The site on this Toprim domain-containing protein from Sulfurihydrogenibium poses two chemical problems at once. Tyrosines and aliphatic side chains form a surface that invites burial, while beside them lie asparagines, charged groups and exposed backbone that give up water only at a cost. An 89-residue helical minibinder has to accommodate both.

Target sequence: MLVEGKRDLKKLSSYGISNIIVLQGKKYYDVVESILNNFNKCIILFDVDKHGDKMFQKFSQMLKAEGIQVDSSYRDYIKSLNIEEIENLP

Starting binder: DLEEELRKLEKKLRKLEKKMEKDMKEFIRAQAEEAAAAGGGGSPEAKKEKRELMMMMPPEFLEMLRLHNQMDQIEQQLRRLRRRRRRQQ

Here is the predicted structure of the unmutated complex.
């Protein structure tokens, strides 16, 4: 799965989730290459705010161009709960 | 066998999806019954408190997220194995 920052990684890892790719501090093409190597379909959990929406749309386009499916279902559910930041998950 | 592991995870995920849906339906029904018992005059304070309780994430959601991410990785491993078999033929 793809997340925005190190705090999101720390939060999700605390639940026992592995294979998390972090965008922060990396070039976008390096992130896309890492996803191609590890996933057939990629869950994206960027923060639910203006910046996160833009980044989600950008990475969805880049991954689709590489033939990787994007899973938005978990991000959409988090959005329905009015949770904006992934690090603030309970 | 990766294919068998994937099938087991898919079955687990479907069970969790059904359980989560059932739990959410029961929560919504219980919330509606509570509002009706209050005579429909729920205060803004009570409505805010109910919204905060609904913001609690179902425990099934995080397990579903963990399983789904694991399944996506296994599917990539299977894709790589199938490509290797084609090259060796």
């Amino acid at each position: 799965m793809l997340v925005e920052g190190k705090r999101d990684l720390k939060k999700l890892s605390s639940y026992g989730i592995s294979n998390i790719i972090v965008l922060q501090g990396k070039k976008y093409y390096d992130v896309v290459e890492s996803i191609l190597n590890n996933f057939n379909k990629c869950i994206i959990l960027f923060d639910v705010d203006k910046h996160g929406d833009k980044m989600f749309q950008k990475f969805s386009q880049m991954l689709k161009a590489e033939g990787i499916q994007v899973d938005s279902s978990y991000r959409d559910y988090i959005k329905s709960l009015n949770i904006e930041e992934i690090e603030n998950l309970p | 066998d990766l294919e068998e592991e994937l099938r087991k995870l898919e079955k687990k995920l479907r069970k969790l999806e059904k359980k989560m849906e059932k739990d959410m339906k029961e929560f919504i029904r219980a919330q509606a019954e509570e509002a009706a018992a209050a005579g429909g005059g729920g205060s803004p304070e009570a409505k805010k408190e109910k919204r905060e309780l609904m913001m609690m994430m179902p425990p099934e959601f995080l397990e579903m997220l963990r399983l789904h991410n694991q399944m996506d990785q296994i599917e990539q491993q299977l894709r790589r194995l199938r490509r290797r078999r084609r090259r060796q033929q």

All structures and effects on binding described here are computed predictions, not measurements. Each round mutates the parent sequence, meaning the best binder so far, and is judged against it.

## Round 1: Q73N, R80K

Binder Q73 hydrogen-bonds to target N19 and lies against F39, while binder R80 bonds to the backbone of target N37. On this prediction, Q73N with R80K would make binding much weaker. The model cannot place the variant reliably. Both mutations keep the chemical class but shorten the side chain, so lost reach is a possible cause.

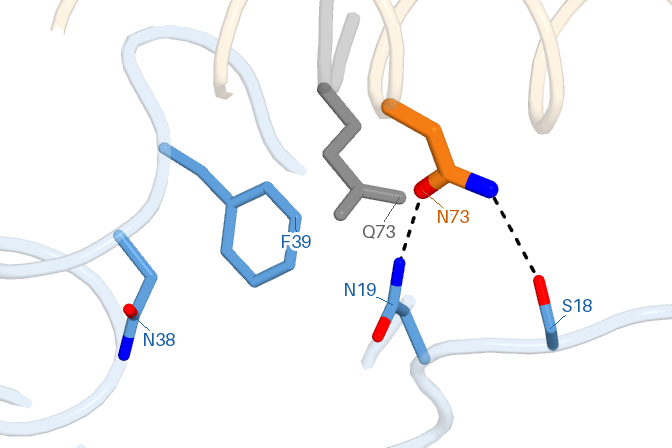
Q73N near target N19 and F39, with the old side chain gray, the new one orange and target residues blue. Each close-up shows one of several predicted models, with close polar atoms joined by dashes; only those that persist from model to model count as bonds in the text.

## Round 2: L65R, N69M

Binder L65 nestles among target M1, I17, I43, L45 and Y74, and binder N69 bonds to the backbone of target M1 and S18. L65R with N69M leaves the predicted hold far looser, with no dependable binding mode. Burying a charge in a hydrophobic pocket is probably costly, and methionine cannot replace the amide's hydrogen bonds.

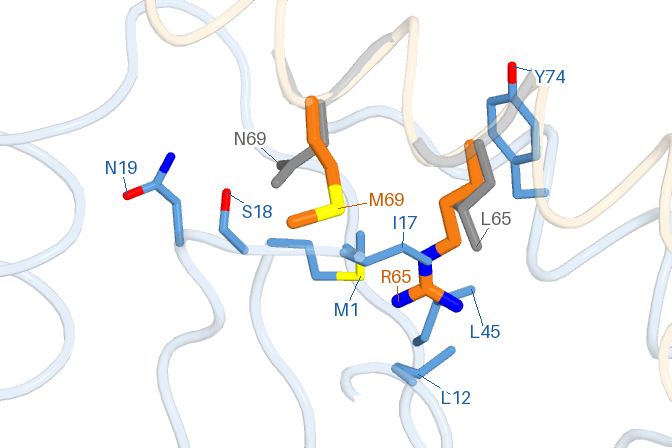
L65R and N69M overlaid on the parent pose, near target M1, I17, S18 and L45.

## Round 3: F61L, D72K, E75S

Binder F61 rests on target Y74, Y77 and I78. Binder D72 touches target K41 near the like-charged D71, and binder E75 touches target N40. The computed verdict on F61L, D72K and E75S is strongly detrimental. No clear arrangement emerges. Leucine may cover the tyrosines less well, and the new lysine may trade one repulsion for another with target K41.

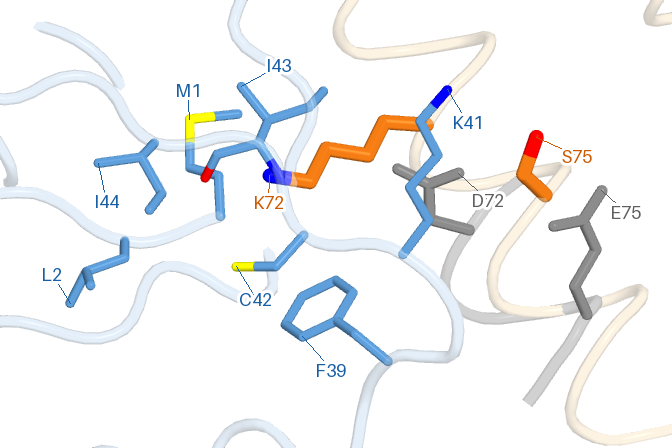
D72K and E75S overlaid on the parent pose, near target F39, K41 and I43.

## Round 4: F61M, Q73V

F61M replaces the binder ring on target Y74, Y77 and I78, and Q73V removes the amide bonded to target N19. Together they are predicted to weaken the interaction. Methionine keeps those three partners and adds target L89, but valine only grazes S18 and N19. The binder shifts, pulling its M57 off target L89 and P90. Poorer seating may be responsible, though neither mutation is isolated.

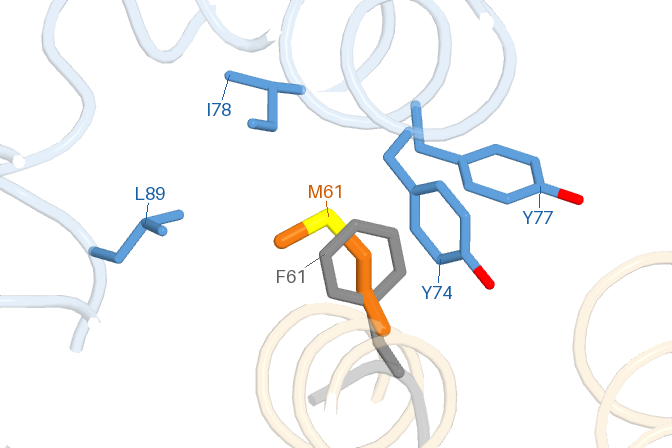
F61M among target Y74, Y77, I78 and L89.

## Round 5: H68I, Q76H

Binder H68 touches target I43 and hydrogen-bonds to Y74. Binder Q76 bonds to the backbone of target L36 and lies along N38, F39 and N40. H68I with Q76H is expected to make binding much weaker, and the complex is left uncertain. Isoleucine cannot bond to the tyrosine, and histidine may not reach the backbone as glutamine does.

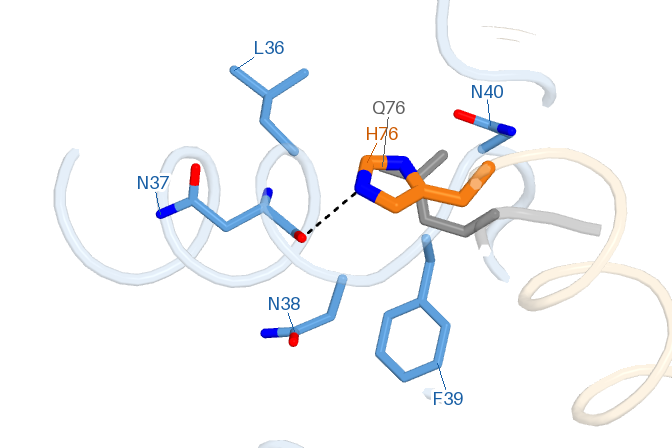
Q76H beside target L36, N38, F39 and N40.

## Round 6: M20Y, N69H

Binder M20 leans on target Y77, and binder N69 ties into the backbone of target M1 and S18. M20Y with N69H greatly loosens the modelled grip, leaving no trustworthy placement. A histidine ring may fit the amide's backbone partners poorly, but the tyrosine could also contribute.

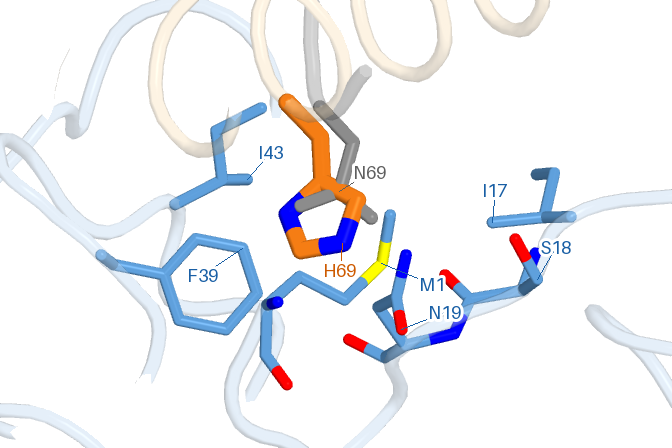
N69H overlaid on the parent pose, near target M1, S18 and N19.

## Round 7: L65S, R66F, D72G

Binder L65 fills the pocket around target I43 and L45, binder R66 covers target G16 and I17, and binder D72 meets target K41. The model judges L65S, R66F and D72G highly detrimental, and finds no convincing complex. Serine would leave the pocket largely empty, and glycine may destabilize the binder's second helix.

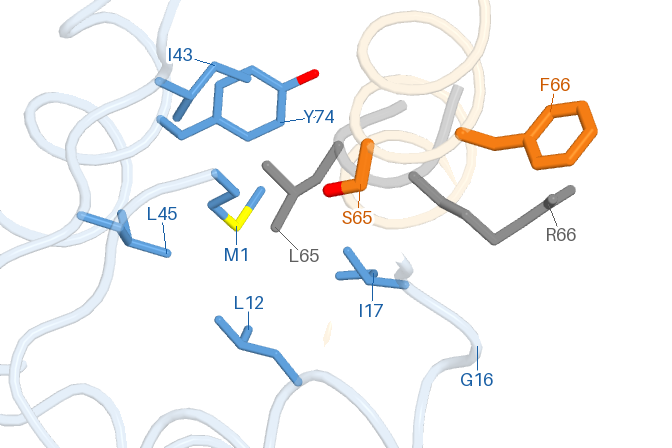
L65S and R66F near target G16, I17, I43 and L45.

## Round 8: M24S, M57V, L62A

Binder M24 brushes target Y77, binder M57 contacts target L89 and P90, and binder L62 sits on target Y15. M24S, M57V and L62A together sharply weaken the predicted interaction. The binder has no well-defined position. All three side chains shrink, suggesting that peripheral hydrophobic cover matters in aggregate.

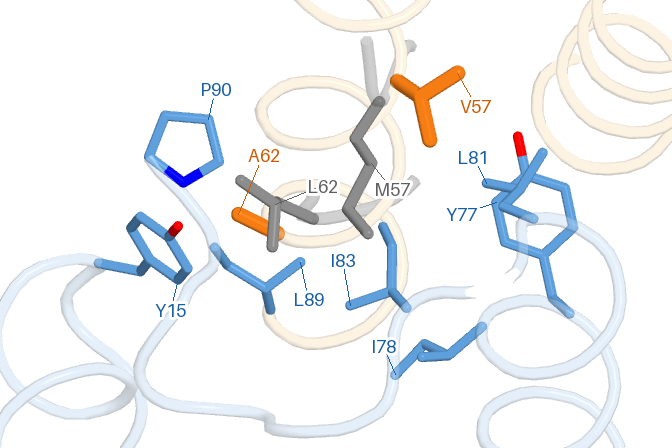
M57V and L62A near target Y15, L89 and P90.

## Round 9: N69F, D72H

Binder N69 bonds to the target backbone at M1 and S18, and one turn along, binder D72 touches target K41. On this prediction, N69F with D72H would make binding far weaker. Docking is unreliable, perhaps because two rings crowd a space suited to small polar groups. Methionine, histidine and phenylalanine at binder position 69 have now all accompanied large predicted losses, though never alone.

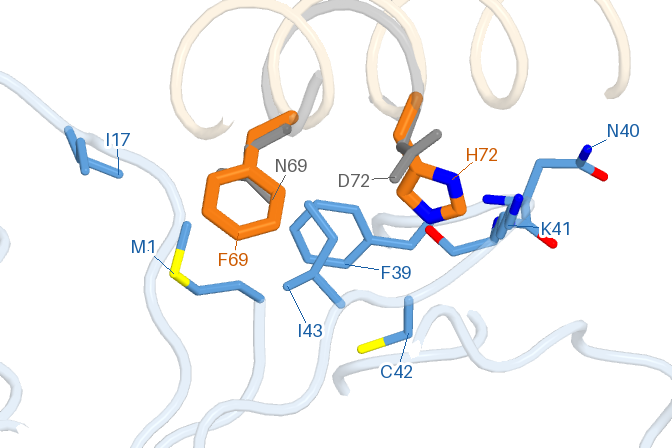
N69F and D72H overlaid on the parent pose, near target M1, F39 and K41.

## Round 10: D72K, Q76E

Binder D72 lies against target K41, and binder Q76 bonds to the backbone of target L36. D72K with Q76E leaves the computed hold much looser, without a credible binding geometry. Glutamate cannot donate a hydrogen bond to a backbone carbonyl, and lysine again brings positive charge toward target K41. Either could be responsible.

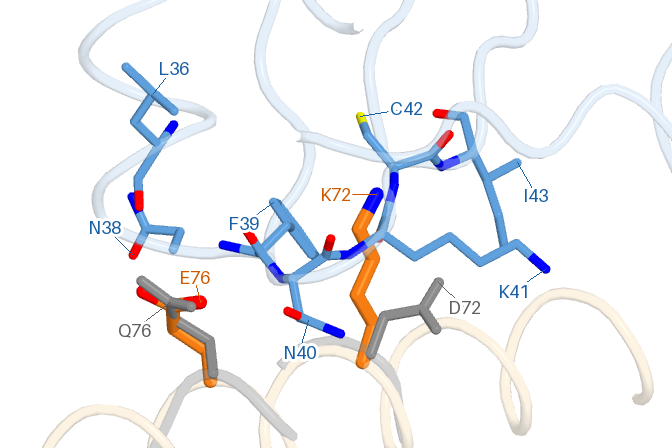
D72K and Q76E overlaid on the parent pose, near target L36, N40 and K41.

## Round 11: M20F, M54K

Binder M20 contacts target Y77, while binder M54 only skims target L81. The predicted verdict on M20F with M54K is beneficial, and both mutations enter the parent sequence. Phenylalanine stays on target Y77, and lysine finds no consistent partner. Ring-against-ring packing is a plausible reason, though the lysine may help by suiting an exposed position.

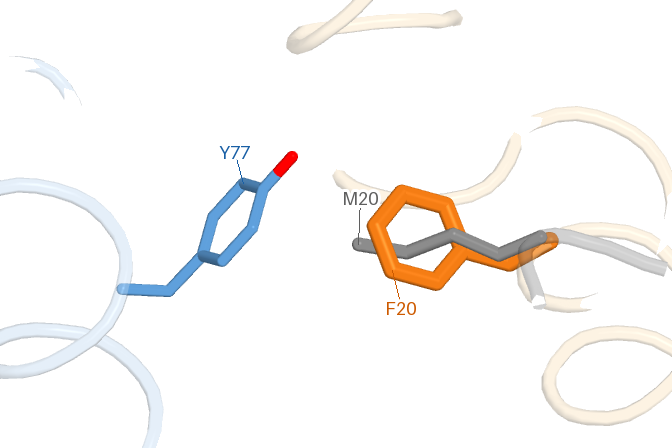
M20F beside target Y77.

## Round 12: E60V, H68T

Binder E60 has no lasting target contact, and binder H68 touches and hydrogen-bonds to target Y74. E60V with H68T weakens the modelled interaction. Threonine keeps the bond and adds target I43, while valine stays out of contact. Elsewhere, binder M24 gains target S80 and L81, but binder N69 and D72 lose bonds to the target backbone at N19 and N40. These mixed changes offer no clear explanation, although valine is a poorer helix former than glutamate.

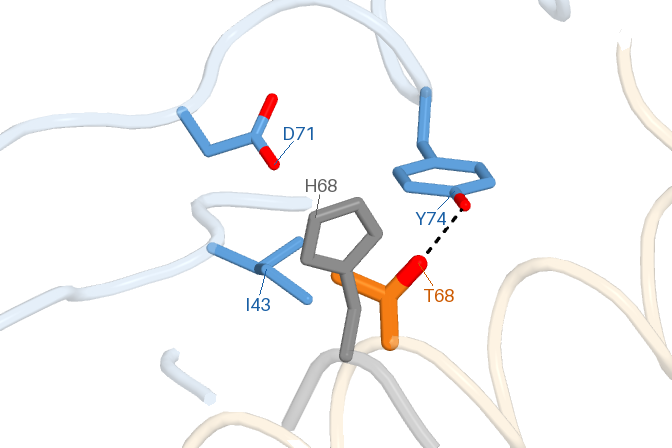
H68T near target I43, D71 and Y74.

## Round 13: M56K, D72I, Q73V

Binder M56 rests on target L81 and makes a backbone hydrogen bond with Y77. Binder D72 touches target K41 and pairs backbones with N40, and binder Q73 bonds to target N19. M56K, D72I and Q73V are expected to make binding weaker. Lysine hardly reaches target L81, isoleucine lies on F39, K41 and I43, and valine touches N19. The old hydrogen bonds at all three positions go, as do those from binder N69 and Q76 to the target backbone at N19 and L36. The added packing apparently does not compensate.

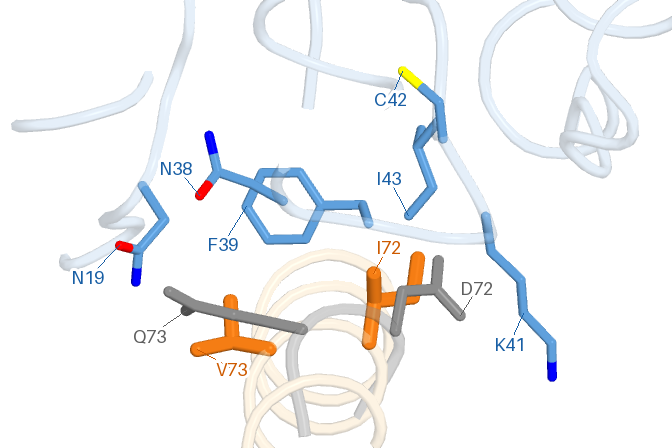
D72I and Q73V near target N19, F39, K41 and I43.

## Round 14: P58I, H68T

In the current parent sequence, binder P58 makes no steady contact, and binder H68 bonds to target Y74. P58I with H68T tightens the predicted hold, and both are carried forward. Isoleucine reaches target I83, L89 and P90, while threonine keeps the Y74 bond and adds I43. Binder M24 gains target S80 and L81, and binder Q31 bonds to target N82, although binder N69 loses two backbone bonds. Since H68T also appears in round 12's predicted loss, the isoleucine is the likelier source of the gain, perhaps through added burial and a more regular helix.

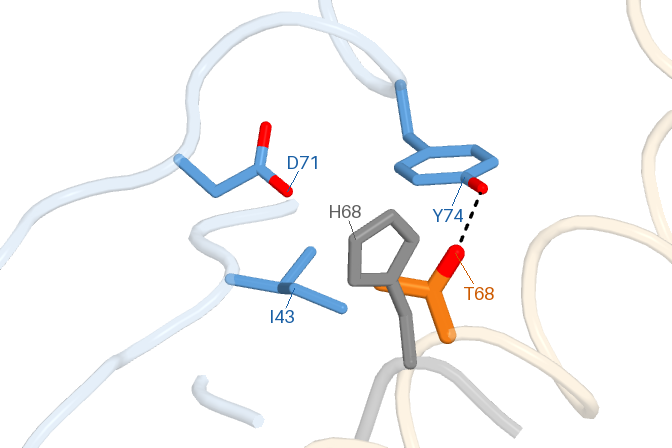
H68T alongside target I43, D71 and Y74.

## Round 15: F20W, F27Y, M64I

Binder F20 lies on target Y77 and binder F27 on target L81. Binder M64 covers target Y74 and Y77, with a backbone hydrogen bond to Y74. The computed verdict on F20W, F27Y and M64I is strongly detrimental. Packing partners persist and tryptophan adds target L81, but the backbone bond disappears, along with binder Q31's bond to target N82 and binder F61's contact with target I86. Larger rings and a branched side chain may disturb the fit, though the contacts hardly explain so large a drop.

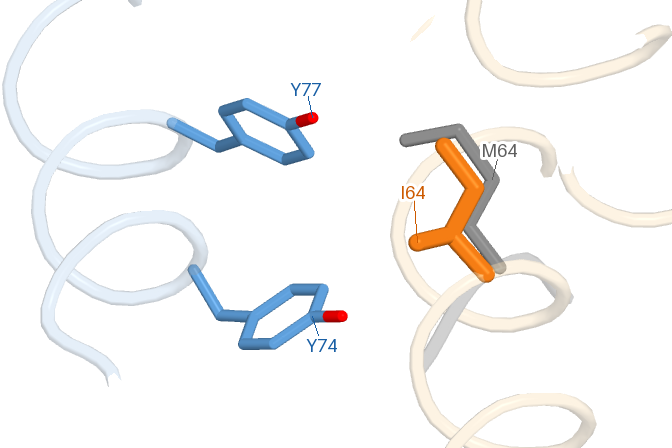
M64I against target Y74 and Y77.

## Round 16: F20M, I58V

Binder F20 touches target Y77, and binder I58 spans target I83, L89 and P90. F20M with I58V is predicted to weaken the interaction greatly. Methionine still meets target Y77, but valine falls short of I83. Binder M64 also loses target Y77 and its bond to Y74. Trimming both side chains probably loosens this whole hydrophobic patch.

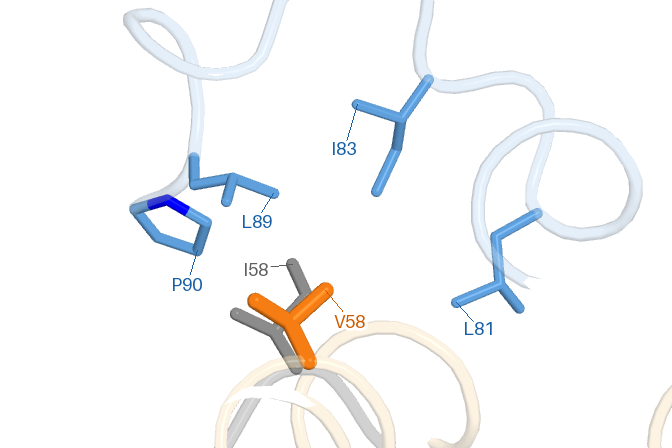
I58V near target I83, L89 and P90.

## Round 17: F20M, T68D

Binder F20 sits on target Y77, while binder T68 touches target I43 and bonds to Y74. On this prediction, F20M with T68D would make binding weaker. Methionine retains target Y77. Aspartate keeps the Y74 bond and forms a salt bridge with target K41, but gives up I43 and approaches the negative D71, which may offset the new attraction. F20M is common to this round and the previous one, consistent with a preference for phenylalanine.

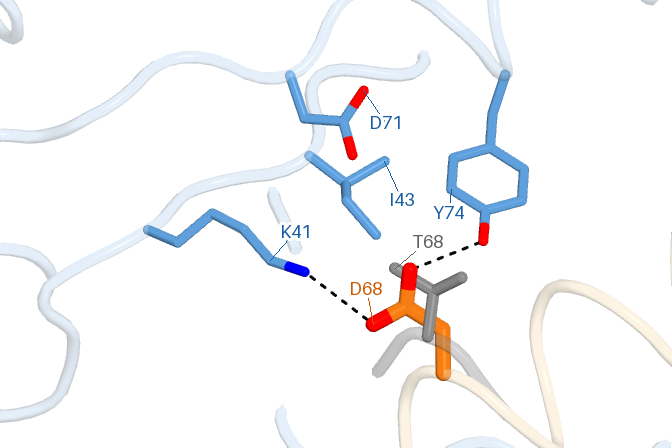
T68D among target K41, I43, D71 and Y74.

## Round 18: Q31E, D72N, Q73V

Binder Q31 bonds to target N82, binder D72 touches target K41, and binder Q73 bonds to target N19. Q31E, D72N and Q73V leave the modelled hold tighter, and all three are kept. Glutamate only brushes target S80 and N82. Asparagine bonds to the backbone of target K41 and touches F39, and valine lies on N19 and F39. Binder N69 regains its backbone bonds to target M1 and N19, while binder I58 loses target I83 and binder E75 loses a salt bridge to target K41. A neutral amide that can donate a hydrogen bond near target D71 is a plausible reason. Q73V also appears in two predicted losses, so its own contribution is unclear.

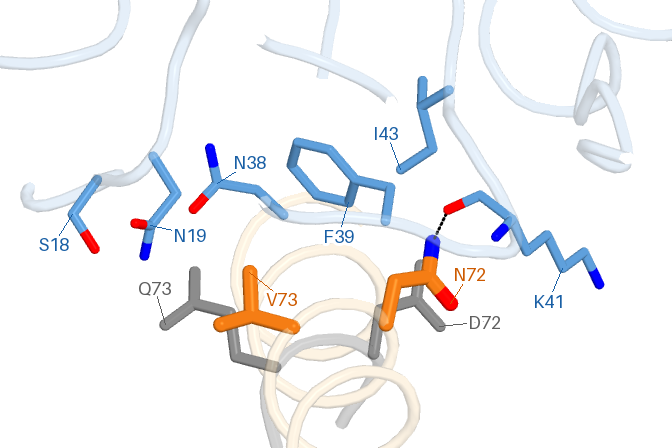
D72N and Q73V near target N19, F39 and K41.

## What the predictions favor

The best design overall comes from round 18 and is predicted to bind far better than the starting binder, with a confidently modelled interface. It carries M20F, Q31E, M54K, P58I, H68T, D72N and Q73V.

Final binder: DLEEELRKLEKKLRKLEKKFEKDMKEFIRAEAEEAAAAGGGGSPEAKKEKRELKMMMIPEFLEMLRLTNQMNVIEQQLRRLRRRRRRQQ

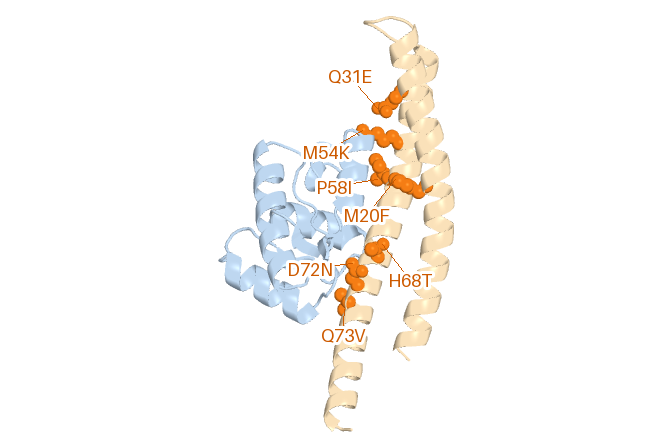
The final complex, with the target pale blue, the binder pale orange and side chains that differ from the start as orange spheres.

Every round changes several residues, so preferences at single positions remain inferences. The predictions favor a hydrophobic center, with binder L65 in the pocket of target M1, I17, I43, L45 and Y74, and binder F61 and M64 across target Y74 and Y77. Around it they favor phenylalanine at binder position 20 on target Y77, isoleucine at 58 by target P90, and leucine at 62 on target Y15. Binder M24, F27 and M57 cover target L81, whose backbone bonds to binder K54 in the final model.

On the polar side, they favor neutral amides that engage the target backbone: binder N69 at target M1, S18 and N19, binder N72 at target K41, and binder Q76 at target L36. Binder R80 extends this series to target N37. Threonine at binder position 68 both bonds to target Y74 and packs against I43, and valine is tolerated at 73.

The predictions argue against charged or small polar residues at binder position 65, bulkier replacements for N69, lysine at 72, and acids at 68 or 76. They also discourage shrinking the hydrophobic rim, or trading backbone hydrogen bonds for extra packing.